# Antibody variants against a HigA-family antidote protein

A helical lysine stood out in the target site, surrounded by aliphatic and acidic side chains of an antibody Fv. The target was a HigA-family addiction module antidote protein from Gammaproteobacteria, possibly a single domain of it. All structures and binding changes were computed rather than measured.

Target sequence: MNRMHNPPHPGELIKETMETLNLSARALAKALDVAPSTVQRLISGKSDISPEMAIRLSIVIGSSEQVWMGMQDAYDLWQARQSIDVSKLRKLDFA

Starting design: VH: QITLKESGPTLVKPTQTLTLTCTFSGFSLDAFLTIVSWIRQPPGKALEWLALILNTGKVENNPSLKSRLTVTKDTSKNQVVLTMTNMDPVDTATYYCARESPQGGIDYWGQGTLVTVSS VL: DIQMTQSPSSLSTSVGDRVTITCRASQGISKYLAWYQQKPGKAPKLLIYEASKLQSGVASRFSGSGSGTDFTFTISSLQPEDVATYFCQQEYDDSATFGQGTKLEIK

Computed backbone of the complex, before any changes:
Amino acid sequence: MNRMHNPPHPGELIKETMETLNLSARALAKALDVAPSTVQRLISGKSDISPEMAIRLSIVIGSSEQVWMGMQDAYDLWQARQSIDVSKLRKLDFA
Amino acid sequence: QITLKESGPTLVKPTQTLTLTCTFSGFSLDAFLTIVSWIRQPPGKALEWLALILNTGKVENNPSLKSRLTVTKDTSKNQVVLTMTNMDPVDTATYYCARESPQGGIDYWGQGTLVTVSS
Amino acid sequence: DIQMTQSPSSLSTSVGDRVTITCRASQGISKYLAWYQQKPGKAPKLLIYEASKLQSGVASRFSGSGSGTDFTFTISSLQPEDVATYFCQQEYDDSATFGQGTKLEIK
Repeated sequence: MNRMHNPPHPGELIKETMETLNLSARALAKALDVAPSTVQRLISGKSDISPEMAIRLSIVIGSSEQVWMGMQDAYDLWQARQSIDVSKLRKLDFA
Repeated sequence: QITLKESGPTLVKPTQTLTLTCTFSGFSLDAFLTIVSWIRQPPGKALEWLALILNTGKVENNPSLKSRLTVTKDTSKNQVVLTMTNMDPVDTATYYCARESPQGGIDYWGQGTLVTVSS
Repeated sequence: DIQMTQSPSSLSTSVGDRVTITCRASQGISKYLAWYQQKPGKAPKLLIYEASKLQSGVASRFSGSGSGTDFTFTISSLQPEDVATYFCQQEYDDSATFGQGTKLEIK
């Protein structure tokens, strides 16, 4: 199974959507019914897409909640892999 | 050709309620991400954002004035109405309605109406 | 509320001069700042949005720069018709605060 190599934060897709539609963070925040600072934190990668935000994004931008959550998961797994020490981990014997 | 125009009383007595109507053309408040805002400017002073209404009907008010402000819309008449209670001489200002740009900034403004609060 | 402080409060200079007005936010606002021109008895006119983007129909002598807390508005060569009061506005949060304005006059 291929792991994503250095996937972008899902906020990059949000930022790209804003650029394509020529929307300010304030305008997108109004559409999402959140504070403008919430959008700014998402597009700068300083906050994660929560399940609630995934629902909002799926309705306002499109795609699906599962796609939004999946992008967040891929990003989170890559970040965690860079910092976790797995050298002491061994598979359990389930027999 | 987007236009907005404020109408209503120009003189209000202290404690009375101000009602201003914004009549606009060239856009629909029902269109996606349409935002109409109310802003005021006391003579010689800074602009102060008061409130906005979205295409969804959601209203946001300046927190310092929230208990005094009501904003409603009538999409069929292309109108937005601001109501501000308990007027005081410090509320003397030019009142503007305006459209916020989805790109950023407030790109279309009404000409403004001066409201004087005086006994 | 995010406070917006403009400097200077007034400015008198000559036609053809370079004019610089600054705006400082009380906290970081990224680049969500707009600049407006207001002539006496008129509504404000949007000149710059997102700190540096020129509004359609606005002369190229107007420009903006900055991000975070410190922003600059520039008129590269002052013209007689540029006599006005200039305001910044942050659009980072719901308070949408304006600066107090800078009055620009010609000597």

Numbering is sequential along each chain, and antibody residues are marked heavy or light. Initially, target Lys30 formed salt bridges with heavy Glu60 and light Asp94, target Arg26 with heavy Glu100, and target Asp33 with heavy Lys58. The starting design served as the first lead.

## 1. Light p.Ser30Gln and p.Asp93Tyr

Together, light p.Ser30Gln in CDR-L1 and p.Asp93Tyr in CDR-L3 were predicted to be harmless, and the current lead was unchanged. The longer glutamine packed against target Gln40, which serine had only grazed. Tyrosine preserved the backbone hydrogen bond to target Arg26, suggesting that this contact did not require aspartate.

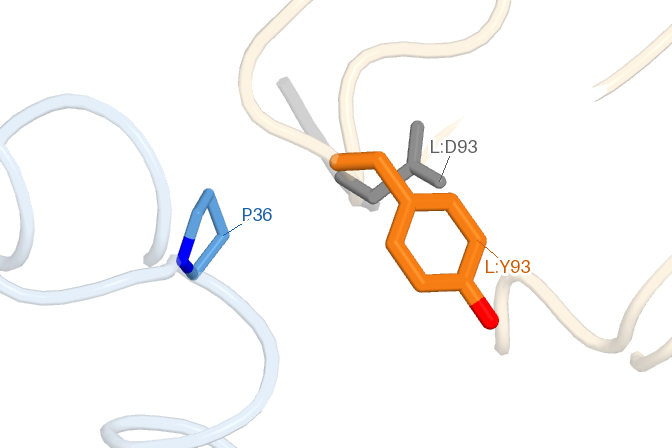
Light p.Asp93Tyr near target Pro36, with the old side chain gray, the new one orange and the target blue. Each close-up shows one of several predicted models, with close polar atoms joined by dashes; a bond that most other predictions lack is treated as absent in the text.

## 2. Heavy p.Leu33Gly and light p.Asp94Phe

Combining heavy p.Leu33Gly in CDR-H1 with light p.Asp94Phe in CDR-L3 was predicted to be very harmful, and neither was kept. The leucine had covered target Leu23, Ala27 and Ala31, while the aspartate had paired with target Lys30. The variant could not be placed reliably on the target. Lost hydrophobic packing, lost charge pairing or both may have been responsible.

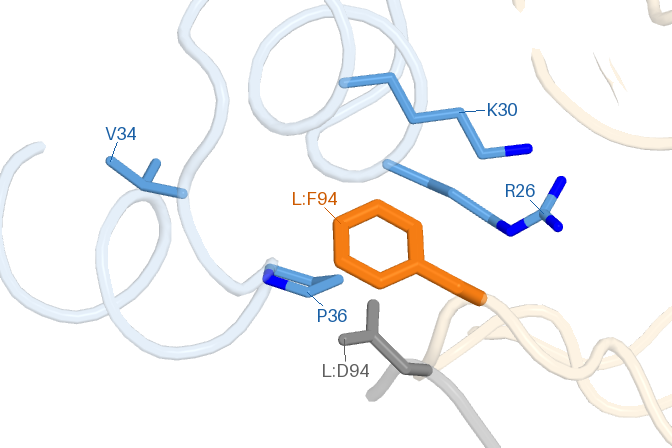
Light p.Asp94Phe with target Arg26, Lys30, Val34 and Pro36.

## 3. Heavy p.Glu60Gln

Heavy p.Glu60Gln in CDR-H2 was predicted to be severely harmful and was discarded. Glutamate had both packed against target Lys30 and formed a salt bridge with it, whereas glutamine gave no trustworthy complex. Because these side chains are similar in size, the missing negative charge was the likeliest cause.

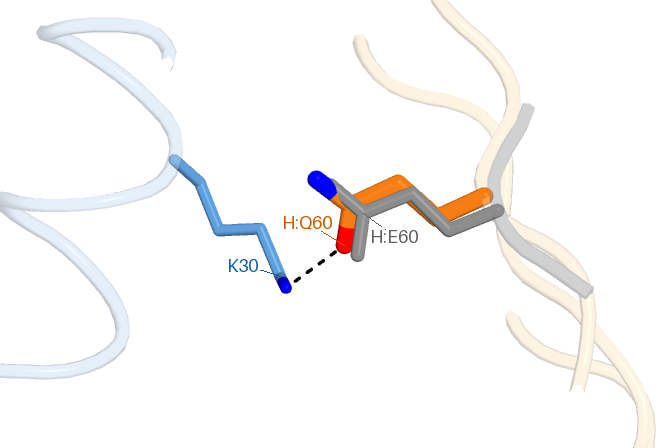
Heavy p.Glu60Gln beside target Lys30.

## 4. Heavy p.Leu33Phe and p.Glu100Met

The variant carrying heavy p.Leu33Phe in CDR-H1 and p.Glu100Met in CDR-H3 was predicted to be highly harmful and was dropped. Its binding geometry remained uncertain. Methionine could not replace the salt bridge to target Arg26, and phenylalanine might have crowded the patch around target Leu23, Ala27 and Ala31. Their effects could not be separated.

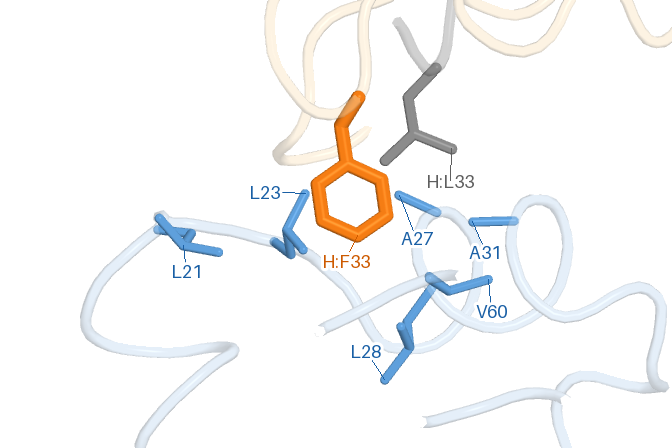
Heavy p.Leu33Phe with target Leu21, Leu23, Ala27, Leu28, Ala31 and Val60.

## 5. Heavy p.Leu52Tyr

On its own, heavy p.Leu52Tyr in CDR-H2 was predicted to be very harmful, so the starting design remained the current lead. Leucine had made only marginal contact with target Arg26 and Lys30, and no dependable arrangement emerged for tyrosine. Lost contacts explained little, but a rigid, hydroxyl-bearing ring may have fitted poorly beside these charged residues.

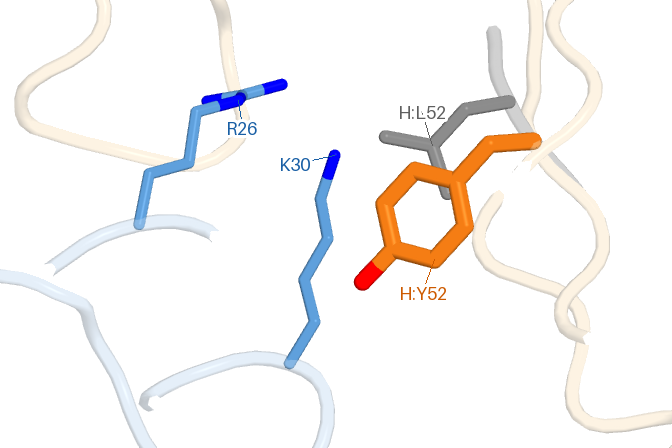
Heavy p.Leu52Tyr near target Arg26 and Lys30.

## 6. Light p.Ala96Leu

Light p.Ala96Leu in CDR-L3 was predicted to be helpful, and this variant became the current lead. Alanine had scarcely reached target Arg26, whereas leucine packed against it. Light Asp94 also gained a backbone hydrogen bond to that arginine, and light Ser30 settled against target Gln40. The larger aliphatic side chain probably filled spare room beside the arginine, whose hydrocarbon stem can accept nonpolar neighbours.

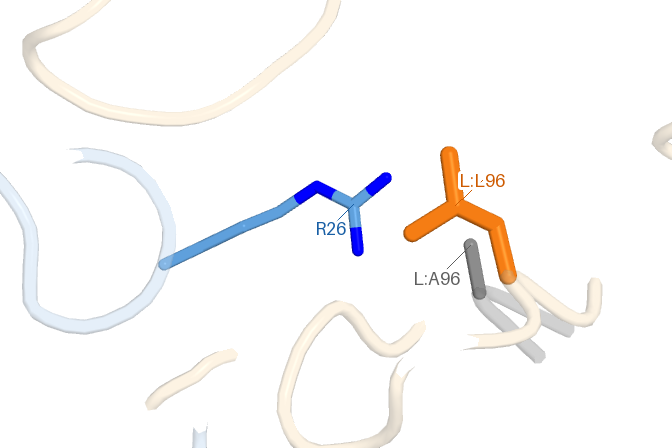
Light p.Ala96Leu beside target Arg26.

## 7. Heavy p.Pro102Thr

In CDR-H3, heavy p.Pro102Thr was predicted to be helpful and was carried forward with light Leu96. Threonine preserved the backbone hydrogen bonding to target Ser24 and added packing against target Ala27, although heavy Leu33 lost its packing with target Leu23. The added contact, or release from proline's backbone constraint, may explain the gain.

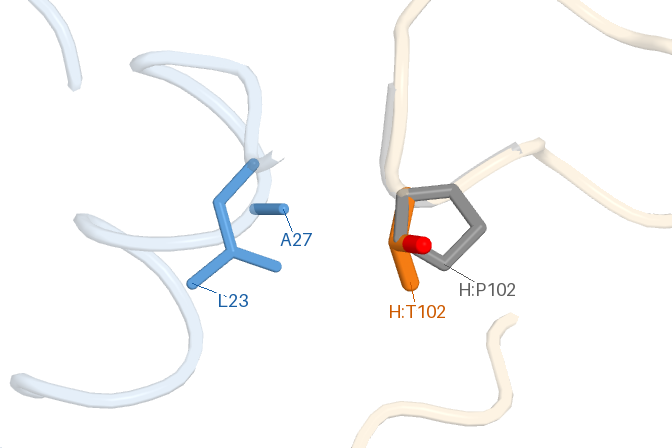
Heavy p.Pro102Thr with target Leu23 and Ala27.

## 8. Heavy p.Asn55Trp and light p.Tyr32Glu

Heavy p.Asn55Trp in CDR-H2 and light p.Tyr32Glu in CDR-L1 were jointly predicted to be helpful, and both entered the current lead. Asparagine had lacked a persistent target contact, but tryptophan lay against target Lys30 and Ala31. Glutamate kept a hydrogen bond to target Gln40 while giving up tyrosine's packing with target Ala25 and Gln40. Heavy Leu33 also lost packing against target Ala27 and Lys30. The broad indole surface plausibly outweighed these losses, although neither mutation was tested alone.

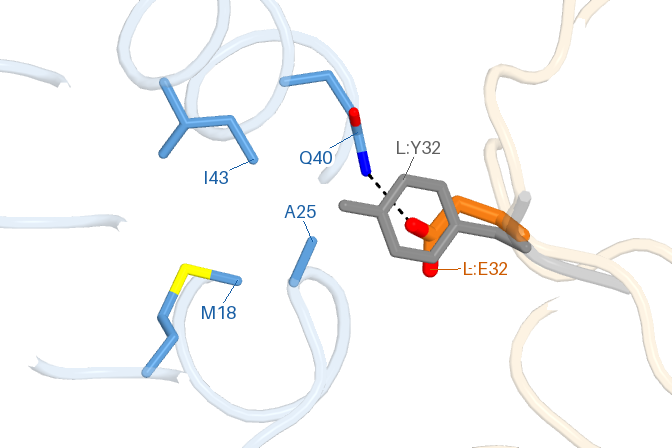
Light p.Tyr32Glu with target Met18, Ala25, Gln40 and Ile43.

## 9. Heavy p.Lys58Glu and light p.Glu32His

Pairing heavy p.Lys58Glu in CDR-H2 with light p.Glu32His in CDR-L1 was predicted to be harmful, and the current lead stood. The charge reversal replaced a salt bridge to target Asp33 with a close approach of negative charges. Histidine retained hydrogen bonding to target Gln40 and added packing there. Repulsion therefore seemed the more likely cause, though this variant did not isolate it.

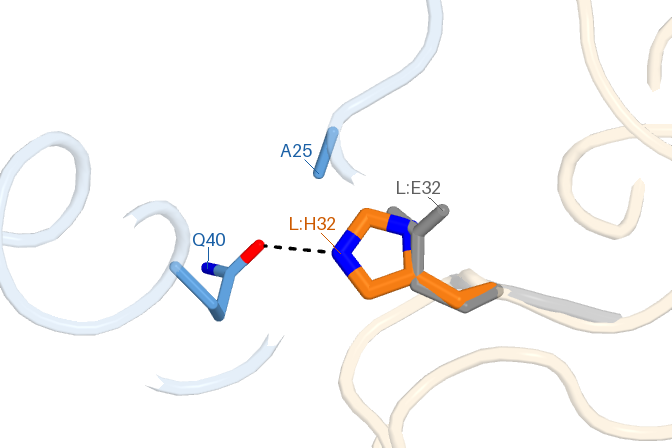
Light p.Glu32His near target Ala25 and Gln40.

## 10. Heavy p.Leu52Phe and light p.Glu32Asp

Heavy p.Leu52Phe in CDR-H2 with light p.Glu32Asp in CDR-L1 was predicted to be harmless but was not adopted. Phenylalanine packed against target Lys30, while heavy Glu60 lost its salt bridge to that lysine. Aspartate kept the hydrogen bond to target Gln40 and, along with light Ser30, gained packing there. Light Tyr92 added a main-chain hydrogen bond with target Ser37.

These gains may have offset the lost bridge. Tolerance of phenylalanine also hinted that tyrosine's hydroxyl had been the difficulty at heavy position 52, although the surrounding sequence now differed.

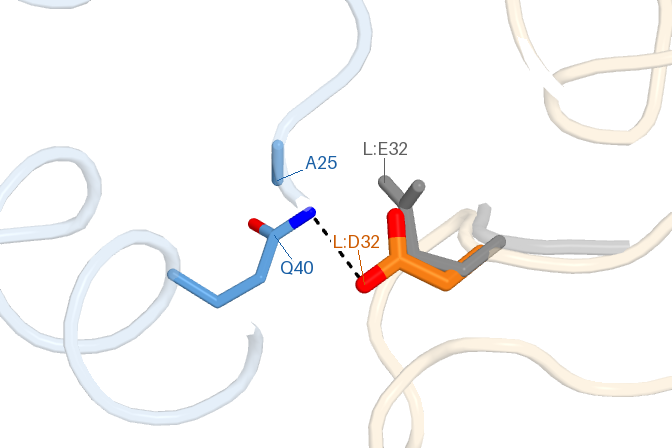
Light p.Glu32Asp near target Ala25 and Gln40.

## 11. Heavy p.Leu54Ile and p.Gln103Tyr

The prediction for heavy p.Leu54Ile in CDR-H2 with p.Gln103Tyr in CDR-H3 was neutral, and neither was retained. Isoleucine only brushed target Lys30, where leucine had packed. Tyrosine still rested against target Asn22 but lacked glutamine's hydrogen bond, and heavy Leu33 lost packing with target Ala31. The contacts did not explain why these losses cost so little.

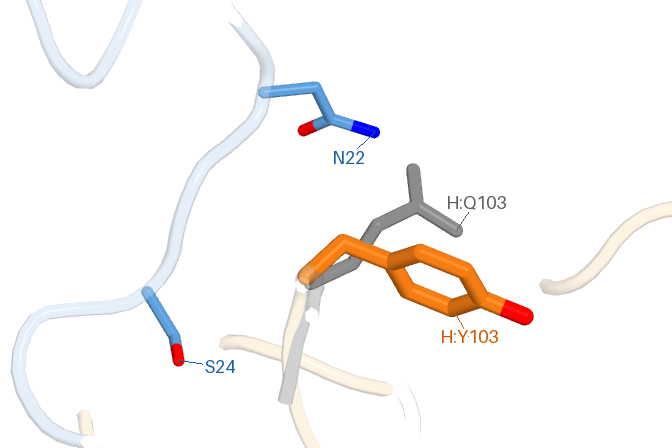
Heavy p.Gln103Tyr with target Asn22 and Ser24.

## 12. Light p.Asp93Ile

Light p.Asp93Ile in CDR-L3 was predicted to be harmless, leaving the current lead in place. The backbone hydrogen bond to target Arg26 gave way to glancing contact with target Arg26 and Pro36. Taken with the earlier tyrosine substitution, this suggested a permissive position that needed no negative charge.

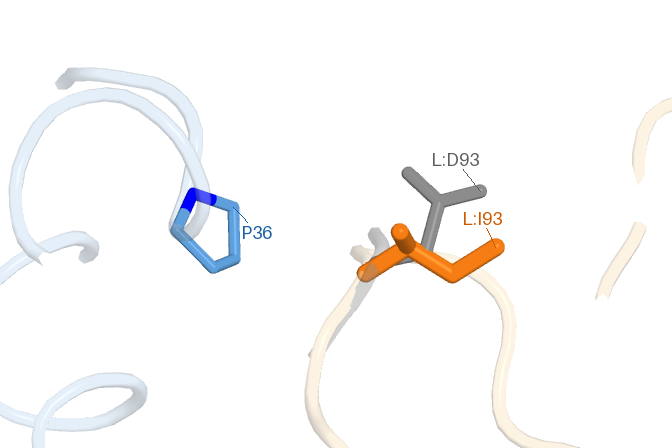
Light p.Asp93Ile beside target Pro36.

## 13. Heavy p.Trp55Tyr

Predicted to be harmless, heavy p.Trp55Tyr in CDR-H2 did not displace the current lead. The smaller ring made only faint contact with target Lys30 and Ala31, and heavy Ile35 no longer packed against the lysine. Heavy Thr102 regained packing with target Ala27, which had lapsed in the current lead. This may have compensated, and tryptophan itself appeared dispensable.

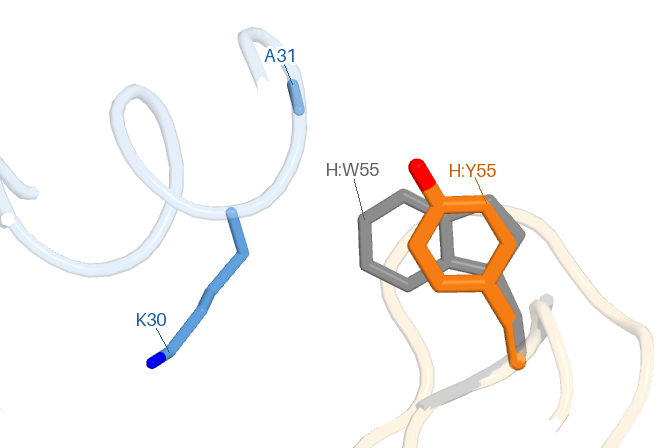
Heavy p.Trp55Tyr with target Lys30 and Ala31.

## 14. Light p.Tyr92Asp

For light p.Tyr92Asp in CDR-L3, the predicted effect was neutral, and tyrosine was kept. Its ring had leaned against target Gln40, whereas aspartate merely skimmed target Pro36, Ser37 and Gln40. Aromatic packing at this position apparently contributed little.

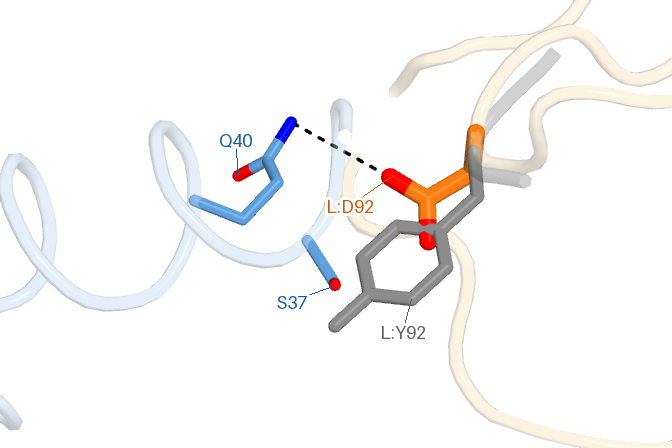
Light p.Tyr92Asp near target Ser37 and Gln40.

## 15. Light p.Tyr92Asn

Light p.Tyr92Asn in CDR-L3 was predicted to be harmless and was not carried forward. Like aspartate, asparagine traded packing against target Gln40 for slight contact with target Pro36, Ser37 and Gln40. The similar results for acid and amide suggested that charge mattered little here.

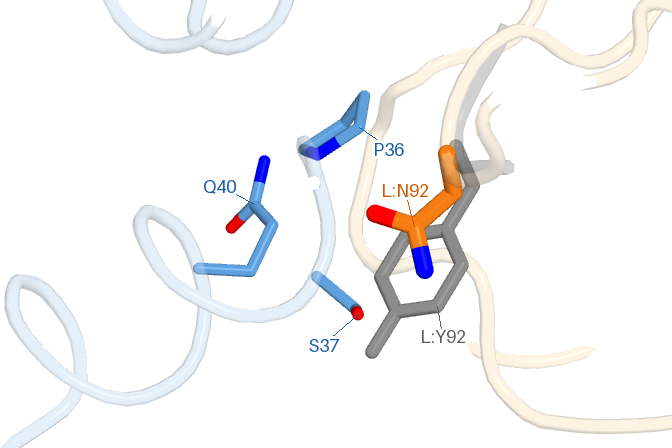
Light p.Tyr92Asn with target Pro36, Ser37 and Gln40.

## Final design and target preferences

Variant 8 was the best design, combining light p.Ala96Leu and p.Tyr32Glu with heavy p.Pro102Thr and p.Asn55Trp. It was predicted to bind far better than the starting design, and its interface was modelled with confidence.

Final sequence: VH: QITLKESGPTLVKPTQTLTLTCTFSGFSLDAFLTIVSWIRQPPGKALEWLALILWTGKVENNPSLKSRLTVTKDTSKNQVVLTMTNMDPVDTATYYCARESTQGGIDYWGQGTLVTVSS VL: DIQMTQSPSSLSTSVGDRVTITCRASQGISKELAWYQQKPGKAPKLLIYEASKLQSGVASRFSGSGSGTDFTFTISSLQPEDVATYFCQQEYDDSLTFGQGTKLEIK

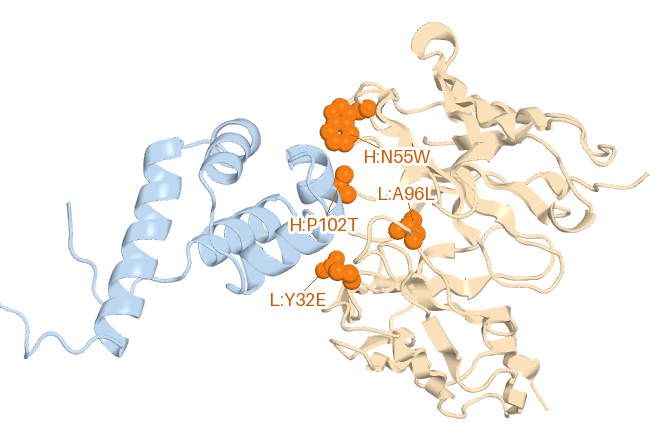
The final complex, with the target pale blue, the antibody pale orange and side chains that differ from the start as orange spheres.

The predictions favored complementary charges surrounded by nonpolar packing. At target Lys30, this meant acidic heavy Glu60 and light Asp94 alongside aliphatic heavy Ile35 and Leu54, with either tryptophan or tyrosine at heavy position 55. Target Arg26 was matched by acidic heavy Glu100 and flanked by light Glu91 and Leu96, the leucine being preferred to alanine. Target Asp33 appeared to call for a positive partner at heavy position 58.

Nearby, the favored design placed hydrophobic heavy Phe32 and Leu33 against target Ala31, threonine rather than proline at heavy position 102 by target Ser24, and a hydrogen-bonding side chain at light position 32 facing target Gln40. Light positions 92 and 93 accepted varied chemistry.

The predictions argued against glutamine at heavy position 60 and tyrosine at heavy position 52. On the less certain evidence of paired mutations, they also disfavored an acid facing target Asp33, glycine or phenylalanine at heavy position 33, and removing the charge of heavy Glu100 or light Asp94.